Engineer: A phenylalanine on the last helix of this Bacteroidota thioredoxin sits in the site facing our antibody Fv.

The target sequence is: MALELTDSNFKEEILDFEGISVVDFWAVWCGPCKMIGPIIQEIGEKYDQVKVGKLDVDNNPETAIEYGIRSIPTVLFLKNGEVVDRHVGTAPKTFFFEKVDSLLNS

The starting Fv is: VH: EVKLLESGPGLVAPSESLSITCTISGFPFSEIQVSWIRQPPGKGLEWLGVILSDGLKFFNSLFKSRLSITRDNSKSQVFLEMDSLQTDDTAMYYCAKLDDNWVPDYWGQGTSVTVSS VL: EIVMTQSPKFMSTSIGDRVNITCKATQNVGTMVTWYQQKPGQSPQALIFLASNRLTGVPARFTGSGSGTDFTLTINNVKSEDLADYFCLQQYDAPVTFGSGTKLEIK

Structure prediction before any mutation:
């Protein structure tokens, strides 16, 4: 399930995680973000080994600034705490699932 | 300005292969993502597939077994290959650039392909 | 695959009228719908993305609305240059699919 990420827990939950993480950067005022959140949650439901989280950029500006989040939605893909890909904007559900599959098989 | 131009064979015999080249200018090719779409005469649009900037591909399952999409960054070109053409593959074939939201925003003028003996 | 059903298939209207074109998806696609205009002899051009956002250069008389399964393109104050076919596109899941189209004629 999508974990609530904050400036205080991001390092422990994501950076220290060994494996694939997917992080959804969003805000309440962001209409398109409403499309991405459910897709990221579905990834967490399908892939037990993938950690998924969401981070509200209004309430957690330090992490958003640190990762250079300049527009939302933005999805970060991390492997062993390192950002290996990102997508700014929306995309079809299949894009996110195939990206995760690709990372799990690399 | 972003420009895409399709170049294809025009006429193809049944059971033969189609090859169409999309040449792109006015945009950093390393960042370009291209979707292929066709429009049979008097009918709606059919999505064929897409190649992303990193080379990842997605195909419409109806065409997947006979489609190939490749890119050549040195020539600023994307290629569509389709095998085993039949008369119902007659259509206008378009390449289109995707924006960050997967919206085909710039389209080529299209190239007409007729499948006839 | 997600089927996008447009209505009407054909519409005849007068300059100055308001036109509504609808698109219905077979499943929830959120707001991931794009509207296209295709004038005779031309390639399609995007008008509205993410259900309601106009692309740059698109006249304000074109508006989009809806979410989930029901979407509407509204053309206010129809002009002669609006003679075209109009298509919706869902981009929620692959294969991305276009609506069947609406032919708009003037007069």
């Amino acid at each position: 399930m999508a974990l609530e990420l904050t400036d205080s827990n991001f390092k422990e939950e994501i950076l220290d995680f060994e494996g694939i993480s997917v992080v959804d950067f969003w805000a309440v005022w962001c209409g398109p973000c409403k499309m991405i959140g459910p897709i990221i949650q579905e990834i967490g439901e399908k892939y037990d080994q993938v950690k998924v989280g969401k981070l509200d950029v209004d309430n957690n500006p330090e992490t958003a600034i640190e990762y250079g989040i300049r527009s939302i939605p933005t999805v970060l893909f991390l492997k062993n705490g390192e950002v290996v890909d990102r997508h700014v904007g929306t995309a079809p559900k299949t894009f996110f699932f195939e990206k995760v599959d690709s990372l799990l098989n690399s | 300005e972003v420009k895409l131009l399709e170049s294809g064979p025009g006429l193809v015999a049944p059971s033969e292969s189609l090859s169409i080249t999309c040449t792109i200018s006015g945009f950093p090719f390393s960042e370009i993502q291209v979707s292929w779409i066709r429009q049979p005469p008097g009918k709606g649009l059919e999505w064929l597939g897409v190649i992303l900037s990193d080379g990842l591909k997605f195909f419409n399952s109806l065409f997947k077994s006979r489609l190939s999409i490749t890119r050549d960054n040195s020539k600023s070109q994307v290629f569509l290959e389709m095998d085993s053409l039949q008369t119902d593959d007659t259509a206008m074939y378009y390449c289109a650039k995707l924006d960050d939201n997967w919206v085909p925003d710039y389209w080529g003028q299209g190239t007409s392909v007729t499948v006839s003996s | 695959e997600i089927v996008m059903t447009q209505s009407p298939k054909f519409m005849s209207t007068s300059i100055g009228d308001r036109v509504n074109i609808t698109c219905k998806a077979t499943q929830n696609v959120g707001t991931m719908v794009t509207w296209y205009q295709q004038k005779p002899g031309q390639s399609p051009q995007a008008l509205i993305f993410l259900a309601s956002n106009r692309l740059t250069g698109v006249p304000a008389r074109f508006t989009g609305s809806g979410s989930g399964t029901d979407f509407t393109l509204t053309i206010n104050n129809v002009k002669s240059e609006d003679l075209a076919d109009y298509f919706c596109l869902q981009q929620y899941d692959a294969p991305v699919t276009f609506g069947s189209g609406t032919k708009l004629e003037i007069k």

How do they meet?

Analyst: That phenylalanine, target F95, lies against heavy-chain L52, F58 and W102. The light chain covers the target helix carrying P32, M35 and I39, along with K93 and T94. All structures and binding outcomes here are computer predictions, not measurements. Numbering is sequential along each chain, and residues given without a chain belong to the target.

Engineer: Taking that as the baseline, what does light-chain G30A+T31S do?

Analyst: Predicted affinity stays about level, so the baseline stands. In CDR-L1, alanine rests on M35 where glycine only grazed it, and serine keeps threonine's contact there. Light-chain L50 also reaches M35, but this extra coverage apparently adds little.

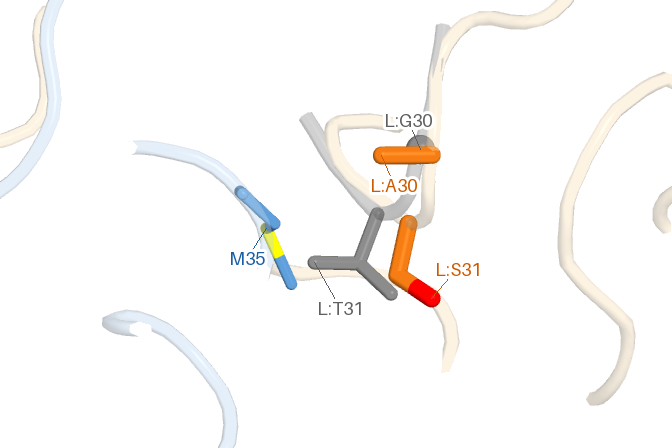
Light-chain G30A+T31S beside target M35, with old side chains in gray, new ones in orange and target residues in blue. The close-ups each come from a single predicted structure, whose polar contacts are dashed; only those that persist from model to model count as bonds in the text.

Engineer: What about heavy-chain W102Y with light-chain A94R?

Analyst: The modelled interaction gets much weaker, and no reliable pose emerges. The CDR-H3 tryptophan covers A91, P92 and F95, while the CDR-L3 alanine sits against T94. A smaller ring may cover too little, or arginine may crowd its neighbors.

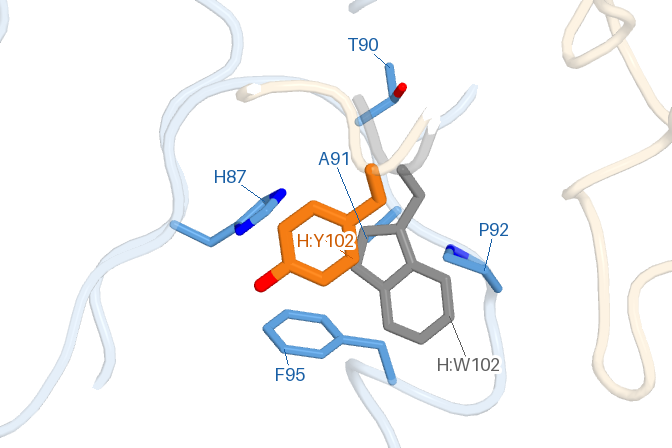
Heavy-chain W102Y, laid onto the baseline pose, near target H87, T90, A91, P92 and F95.

Engineer: And heavy-chain D100N with light-chain V96T?

Analyst: The pair is computed to be neutral. Aspartate only skims the target from H87 to T90, whereas the asparagine's backbone hydrogen-bonds to H87, without evident benefit. Light-chain residue 96 stays at the fringe of P92.

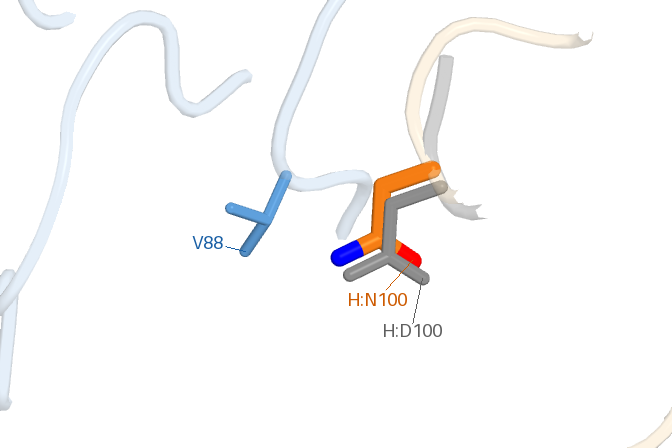
Heavy-chain D100N beside target V88.

Engineer: How does heavy-chain D100E with light-chain M32L fare?

Analyst: Predicted affinity falls. Glutamate remains as loosely engaged as aspartate. Leucine keeps M35 but trades A91 for T90, and light-chain Y92 gains M35. Flexible methionine may fit better than branched leucine, though the longer acid could also be responsible.

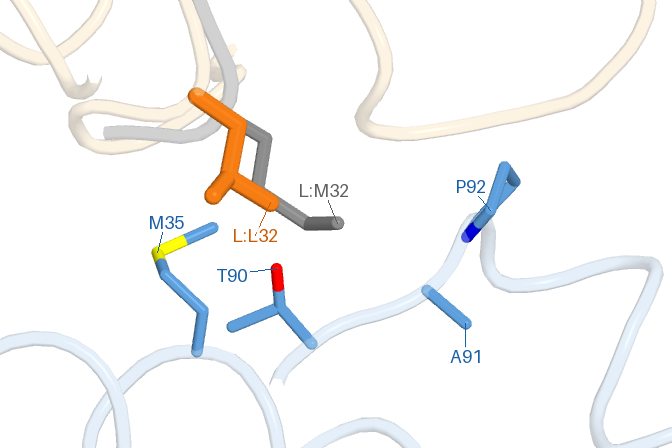
Light-chain M32L among target M35, T90, A91 and P92.

Engineer: What happens with light-chain G30L+Q91L?

Analyst: The modelled interaction gets stronger, and this variant becomes the baseline. Leucine at light-chain 30 spans M35 and P38, a nonpolar patch that glycine left largely uncovered. That plausibly outweighs light-chain M32 losing A91. Light-chain residue 91 still only brushes A91 and P92, so its share is unclear.

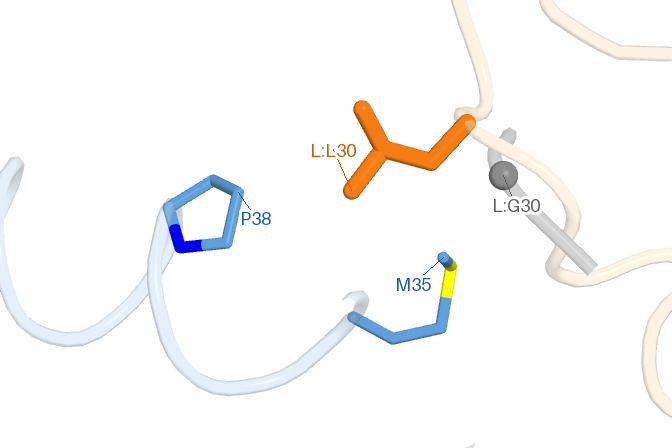
Light-chain G30L beside target M35 and P38.

Engineer: What comes of heavy-chain F58A+D100M?

Analyst: It is computed to be highly unfavorable, with no dependable pose. Alanine removes the CDR-H2 ring that lies on F95 and E98, while methionine replaces a loosely engaged aspartate. The missing ring is the likelier cause, but this variant cannot separate them.

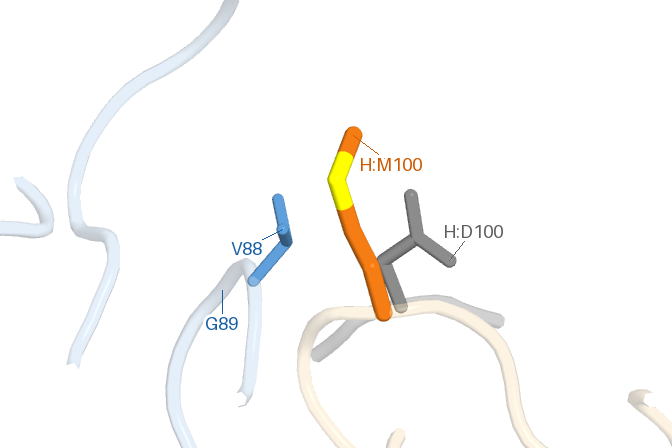
Heavy-chain D100M near target V88 and G89.

Engineer: And light-chain L50I+Y92V?

Analyst: Predicted affinity falls steeply. Isoleucine in CDR-L2 keeps leucine's contact with P32. Valine preserves the backbone-to-backbone hydrogen bond with K93 but loses tyrosine's packing against that lysine, and light-chain L30 slips off P38. The backbone bond alone seems insufficient.

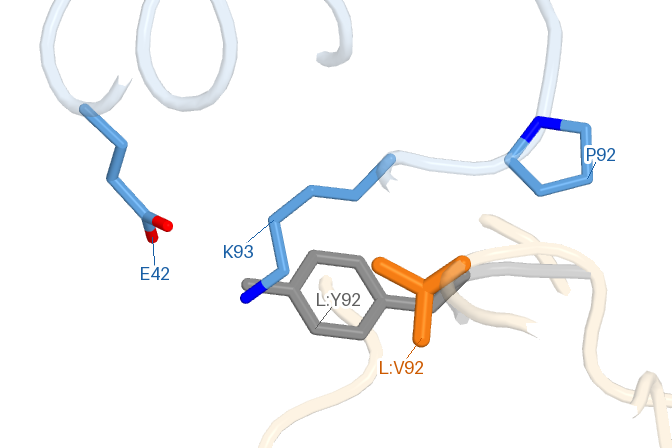
Light-chain Y92V near target E42, P92 and K93.

Engineer: What does light-chain L91N+A94G give?

Analyst: A far weaker modelled interaction, without a trustworthy pose. Glycine removes the methyl group resting on T94 and may loosen the backbone that hydrogen-bonds to it. Asparagine adds polarity near A91 and P92. Either could unsettle CDR-L3.

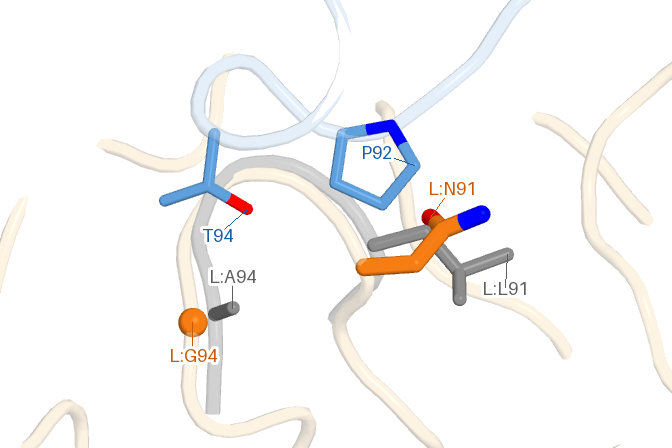
Light-chain L91N+A94G near target P92 and T94.

Engineer: How about heavy-chain L56T+N101H?

Analyst: Predicted affinity hardly moves, and the baseline is kept. Histidine retains asparagine's hydrogen bonds to T90 and adds packing on P32 and G89. Threonine largely gives up leucine's contact with K99, and light-chain D93 stops packing on K93. Gains and losses may cancel.

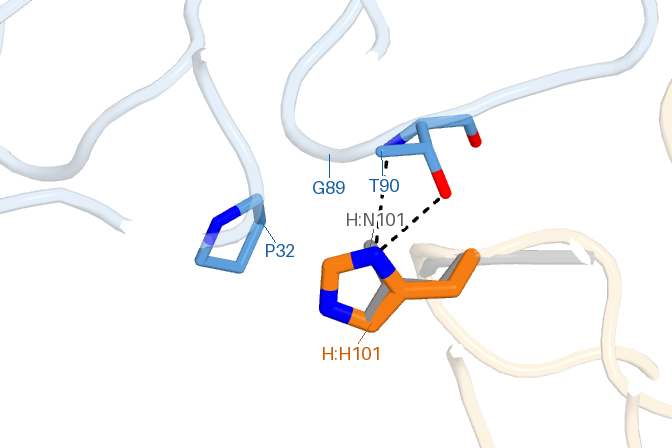
Heavy-chain N101H beside target P32, G89 and T90.

Engineer: What follows from heavy-chain W102K with light-chain Y92E?

Analyst: The modelled interaction gets weaker. Lysine keeps A91 and P92 and hydrogen-bonds to H87 and the backbone of V88 and T90, but leaves F95, which heavy-chain V50 now touches. Glutamate keeps only the backbone bond to K93, and light-chain A94 loses its bond to T94. New polar contacts apparently cannot repay the lost aromatic packing.

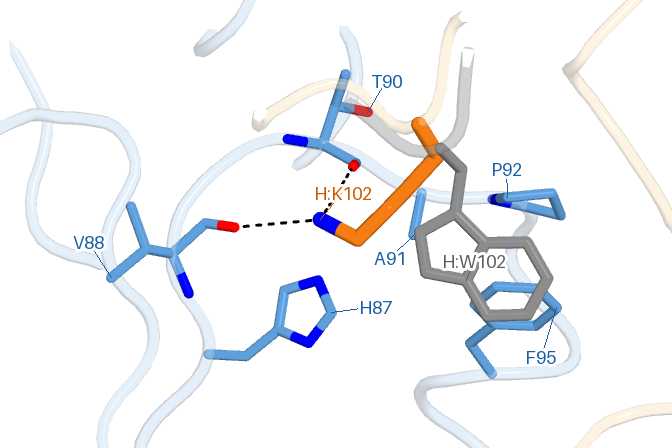
Heavy-chain W102K among target H87, V88, T90, A91, P92 and F95.

Engineer: And heavy-chain D100R with light-chain T31G?

Analyst: Predicted affinity rises sharply, making this the new baseline. Unlike aspartate, arginine packs on V88, and its backbone bonds to H87. Asparagine made that bond without a gain, so arginine's reach may matter more. Glycine mostly releases M35, while light-chain L30 and Y92 gain I39, perhaps because the loop can settle closer. Both substitutions could contribute.

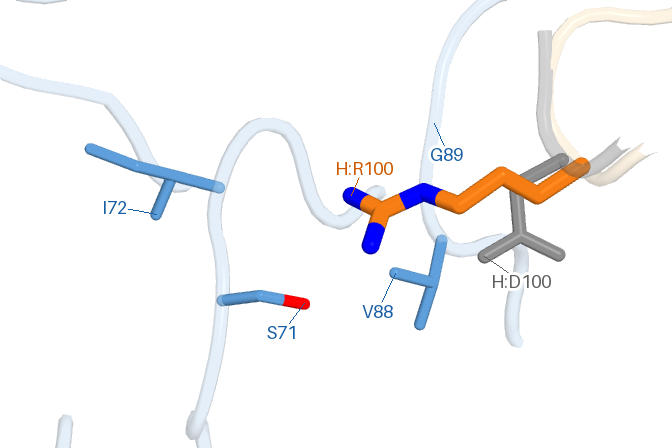
Heavy-chain D100R near target S71, I72, V88 and G89.

Engineer: What is the result of light-chain D93E+A94L?

Analyst: It is computed to be favorable, and the baseline takes both substitutions. Aspartate packed on K93 and hydrogen-bonded to T94, whereas the longer glutamate forms a salt bridge with K93. Leucine keeps alanine's T94 contacts and extends onto P92, though heavy-chain F58 loses T94. Charge pairing and fuller nonpolar packing may both help.

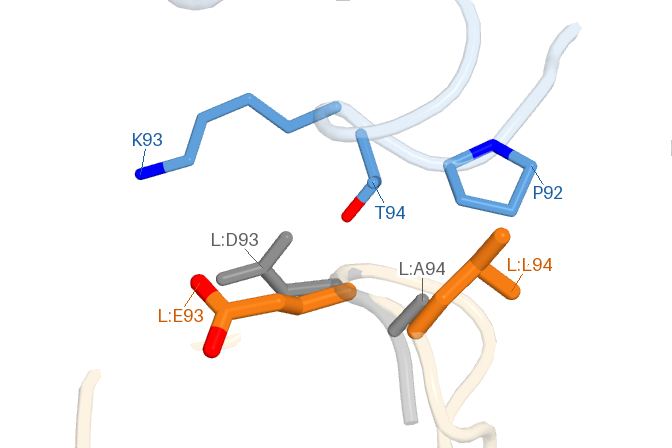
Light-chain D93E+A94L beside target P92, K93 and T94.

Engineer: What about heavy-chain W102V with light-chain M32F?

Analyst: The modelled interaction gets much weaker. Valine still touches A91, P92 and F95, but offers far less surface than tryptophan. Phenylalanine keeps M35 and exchanges A91 for I39 and T90. Light-chain L30 loses I39, and the salt bridge from heavy-chain D54 to K99 breaks, suggesting a disturbed fit across both chains.

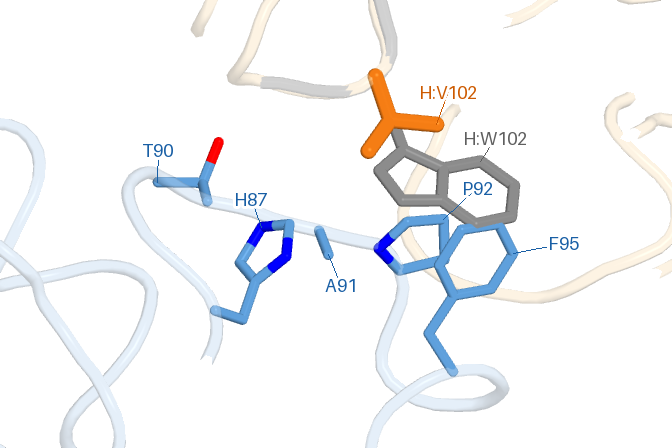
Heavy-chain W102V among target H87, T90, A91, P92 and F95.

Engineer: How does heavy-chain L56I with light-chain L94G turn out?

Analyst: Predicted affinity drops a long way. Isoleucine, like leucine, is now marginal to K99. Glycine keeps the backbone bond to T94 but surrenders packing on P92 and T94, probably the main cost. Heavy-chain F58 regains T94, but heavy-chain R100 loses a hydrogen bond to S71 and light-chain L30 leaves I39.

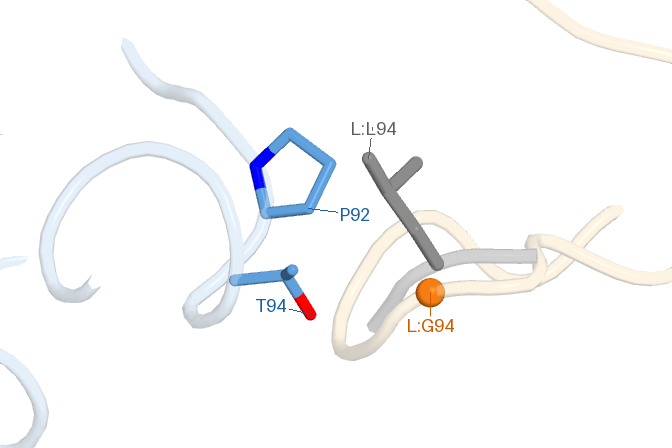
Light-chain L94G beside target P92 and T94.

Engineer: And heavy-chain F58Q with light-chain L50A?

Analyst: That pair is computed to be unfavorable. Glutamine abandons F95 and only skims T94 and E98. Alanine gives up P32 and T90, and light-chain L30 loses M35. Light-chain F49 and N53 pick up P32, seemingly too little to offset the missing hydrophobic side chains.

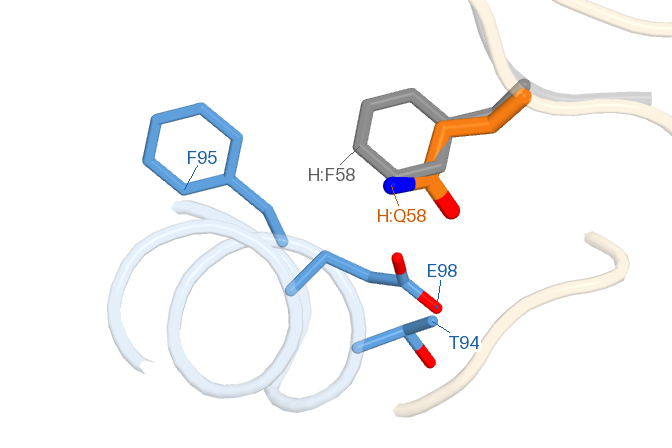
Heavy-chain F58Q near target T94, F95 and E98.

Engineer: What happens with heavy-chain D54F+F58T?

Analyst: The modelled interaction weakens drastically, leaving no credible pose. CDR-H2 gives up both the acid that pairs with K99 and the ring on F95 and E98. A phenylalanine elsewhere in the loop apparently replaces neither.

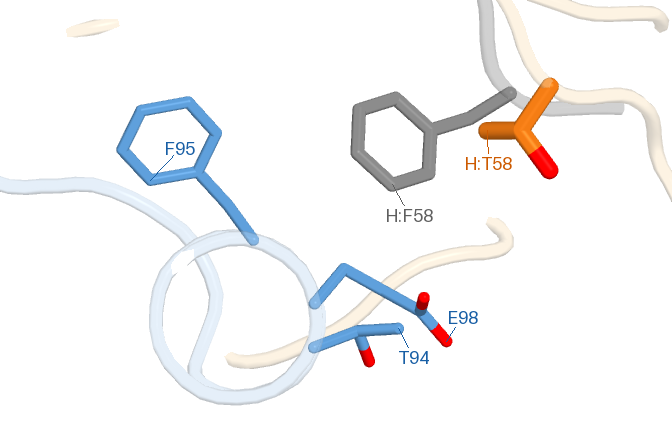
Heavy-chain F58T, laid onto the baseline pose, near target T94, F95 and E98.

Engineer: What does heavy-chain F58R with light-chain L50F do?

Analyst: Predicted affinity falls. Arginine forms a salt bridge with E98 but leaves F95, while phenylalanine adds M35 to leucine's P32 and T90 contacts. Heavy-chain W102 also loses F95, heavy-chain D54 loses its K99 bridge, and CDR-H3's bonds to T90 rearrange. Uncovering F95 may cost more than the new charge pair returns.

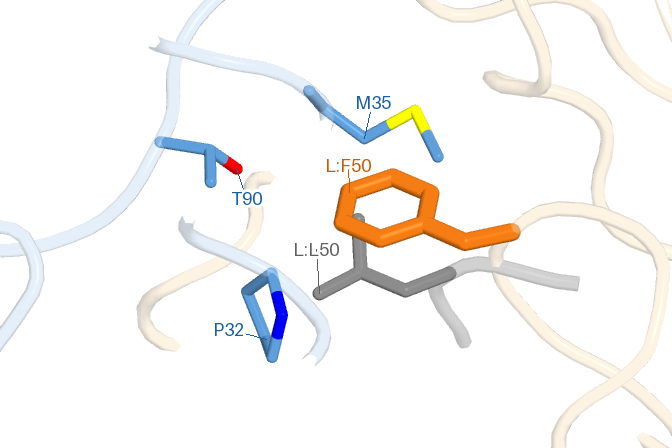
Light-chain L50F beside target P32, M35 and T90.

Engineer: And heavy-chain L56R with light-chain L94V?

Analyst: Predicted affinity is essentially unchanged, so the baseline stays. Valine preserves leucine's contacts with P92 and T94. Arginine, replacing a barely engaged leucine, pairs with E98 but brings positive charge near K99, which loses heavy-chain D54. One salt bridge appears simply to replace another.

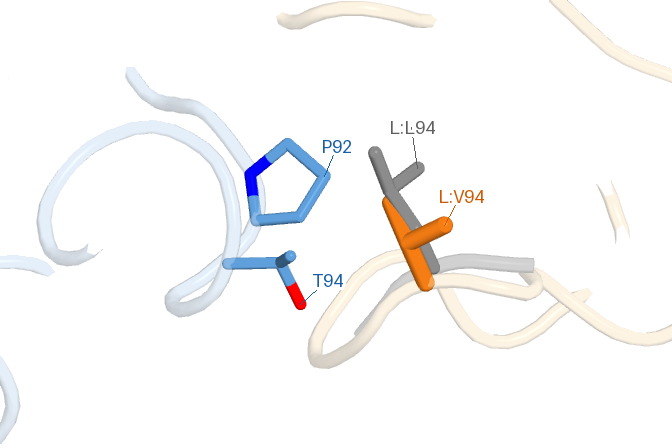
Light-chain L94V beside target P92 and T94.

Engineer: Which design comes out best overall?

Analyst: The one carrying heavy-chain D100R and light-chain G30L+T31G+Q91L+D93E+A94L. Its predicted affinity is far above the starting design's, and its interface is modelled with confidence.

Its sequence is: VH: EVKLLESGPGLVAPSESLSITCTISGFPFSEIQVSWIRQPPGKGLEWLGVILSDGLKFFNSLFKSRLSITRDNSKSQVFLEMDSLQTDDTAMYYCAKLDRNWVPDYWGQGTSVTVSS VL: EIVMTQSPKFMSTSIGDRVNITCKATQNVLGMVTWYQQKPGQSPQALIFLASNRLTGVPARFTGSGSGTDFTLTINNVKSEDLADYFCLQLYELPVTFGSGTKLEIK

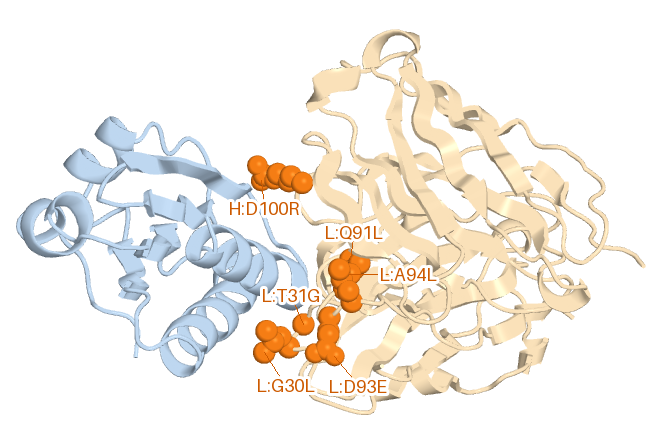
The whole final complex, with the target in pale blue, the binder in pale orange and side chains that differ from the start as orange spheres.

Engineer: So what does this target want from a binder?

Analyst: Since the substitutions come in pairs, individual roles remain inferences. The predictions favor broad hydrophobic cover over A91, P92 and F95, supplied by heavy-chain L52 and the aromatics F58 and W102. They favor leucine or valine at light-chain 94, tyrosine at light-chain 92 against K93, and light-chain L30, M32 and L50 along the helix from P32 to I39, with glycine at light-chain 31.

Around that core, they favor arginine at heavy-chain 100 reaching S71 and V88, asparagine or histidine at heavy-chain 101 bonding to T90, and acids at heavy-chain 54 and light-chain 93 facing K99 and K93. They disfavor glycine at light-chain 94, bulkier or branched replacements for light-chain M32, and trading the aromatics for smaller or polar side chains, even when that brings a new hydrogen bond or salt bridge.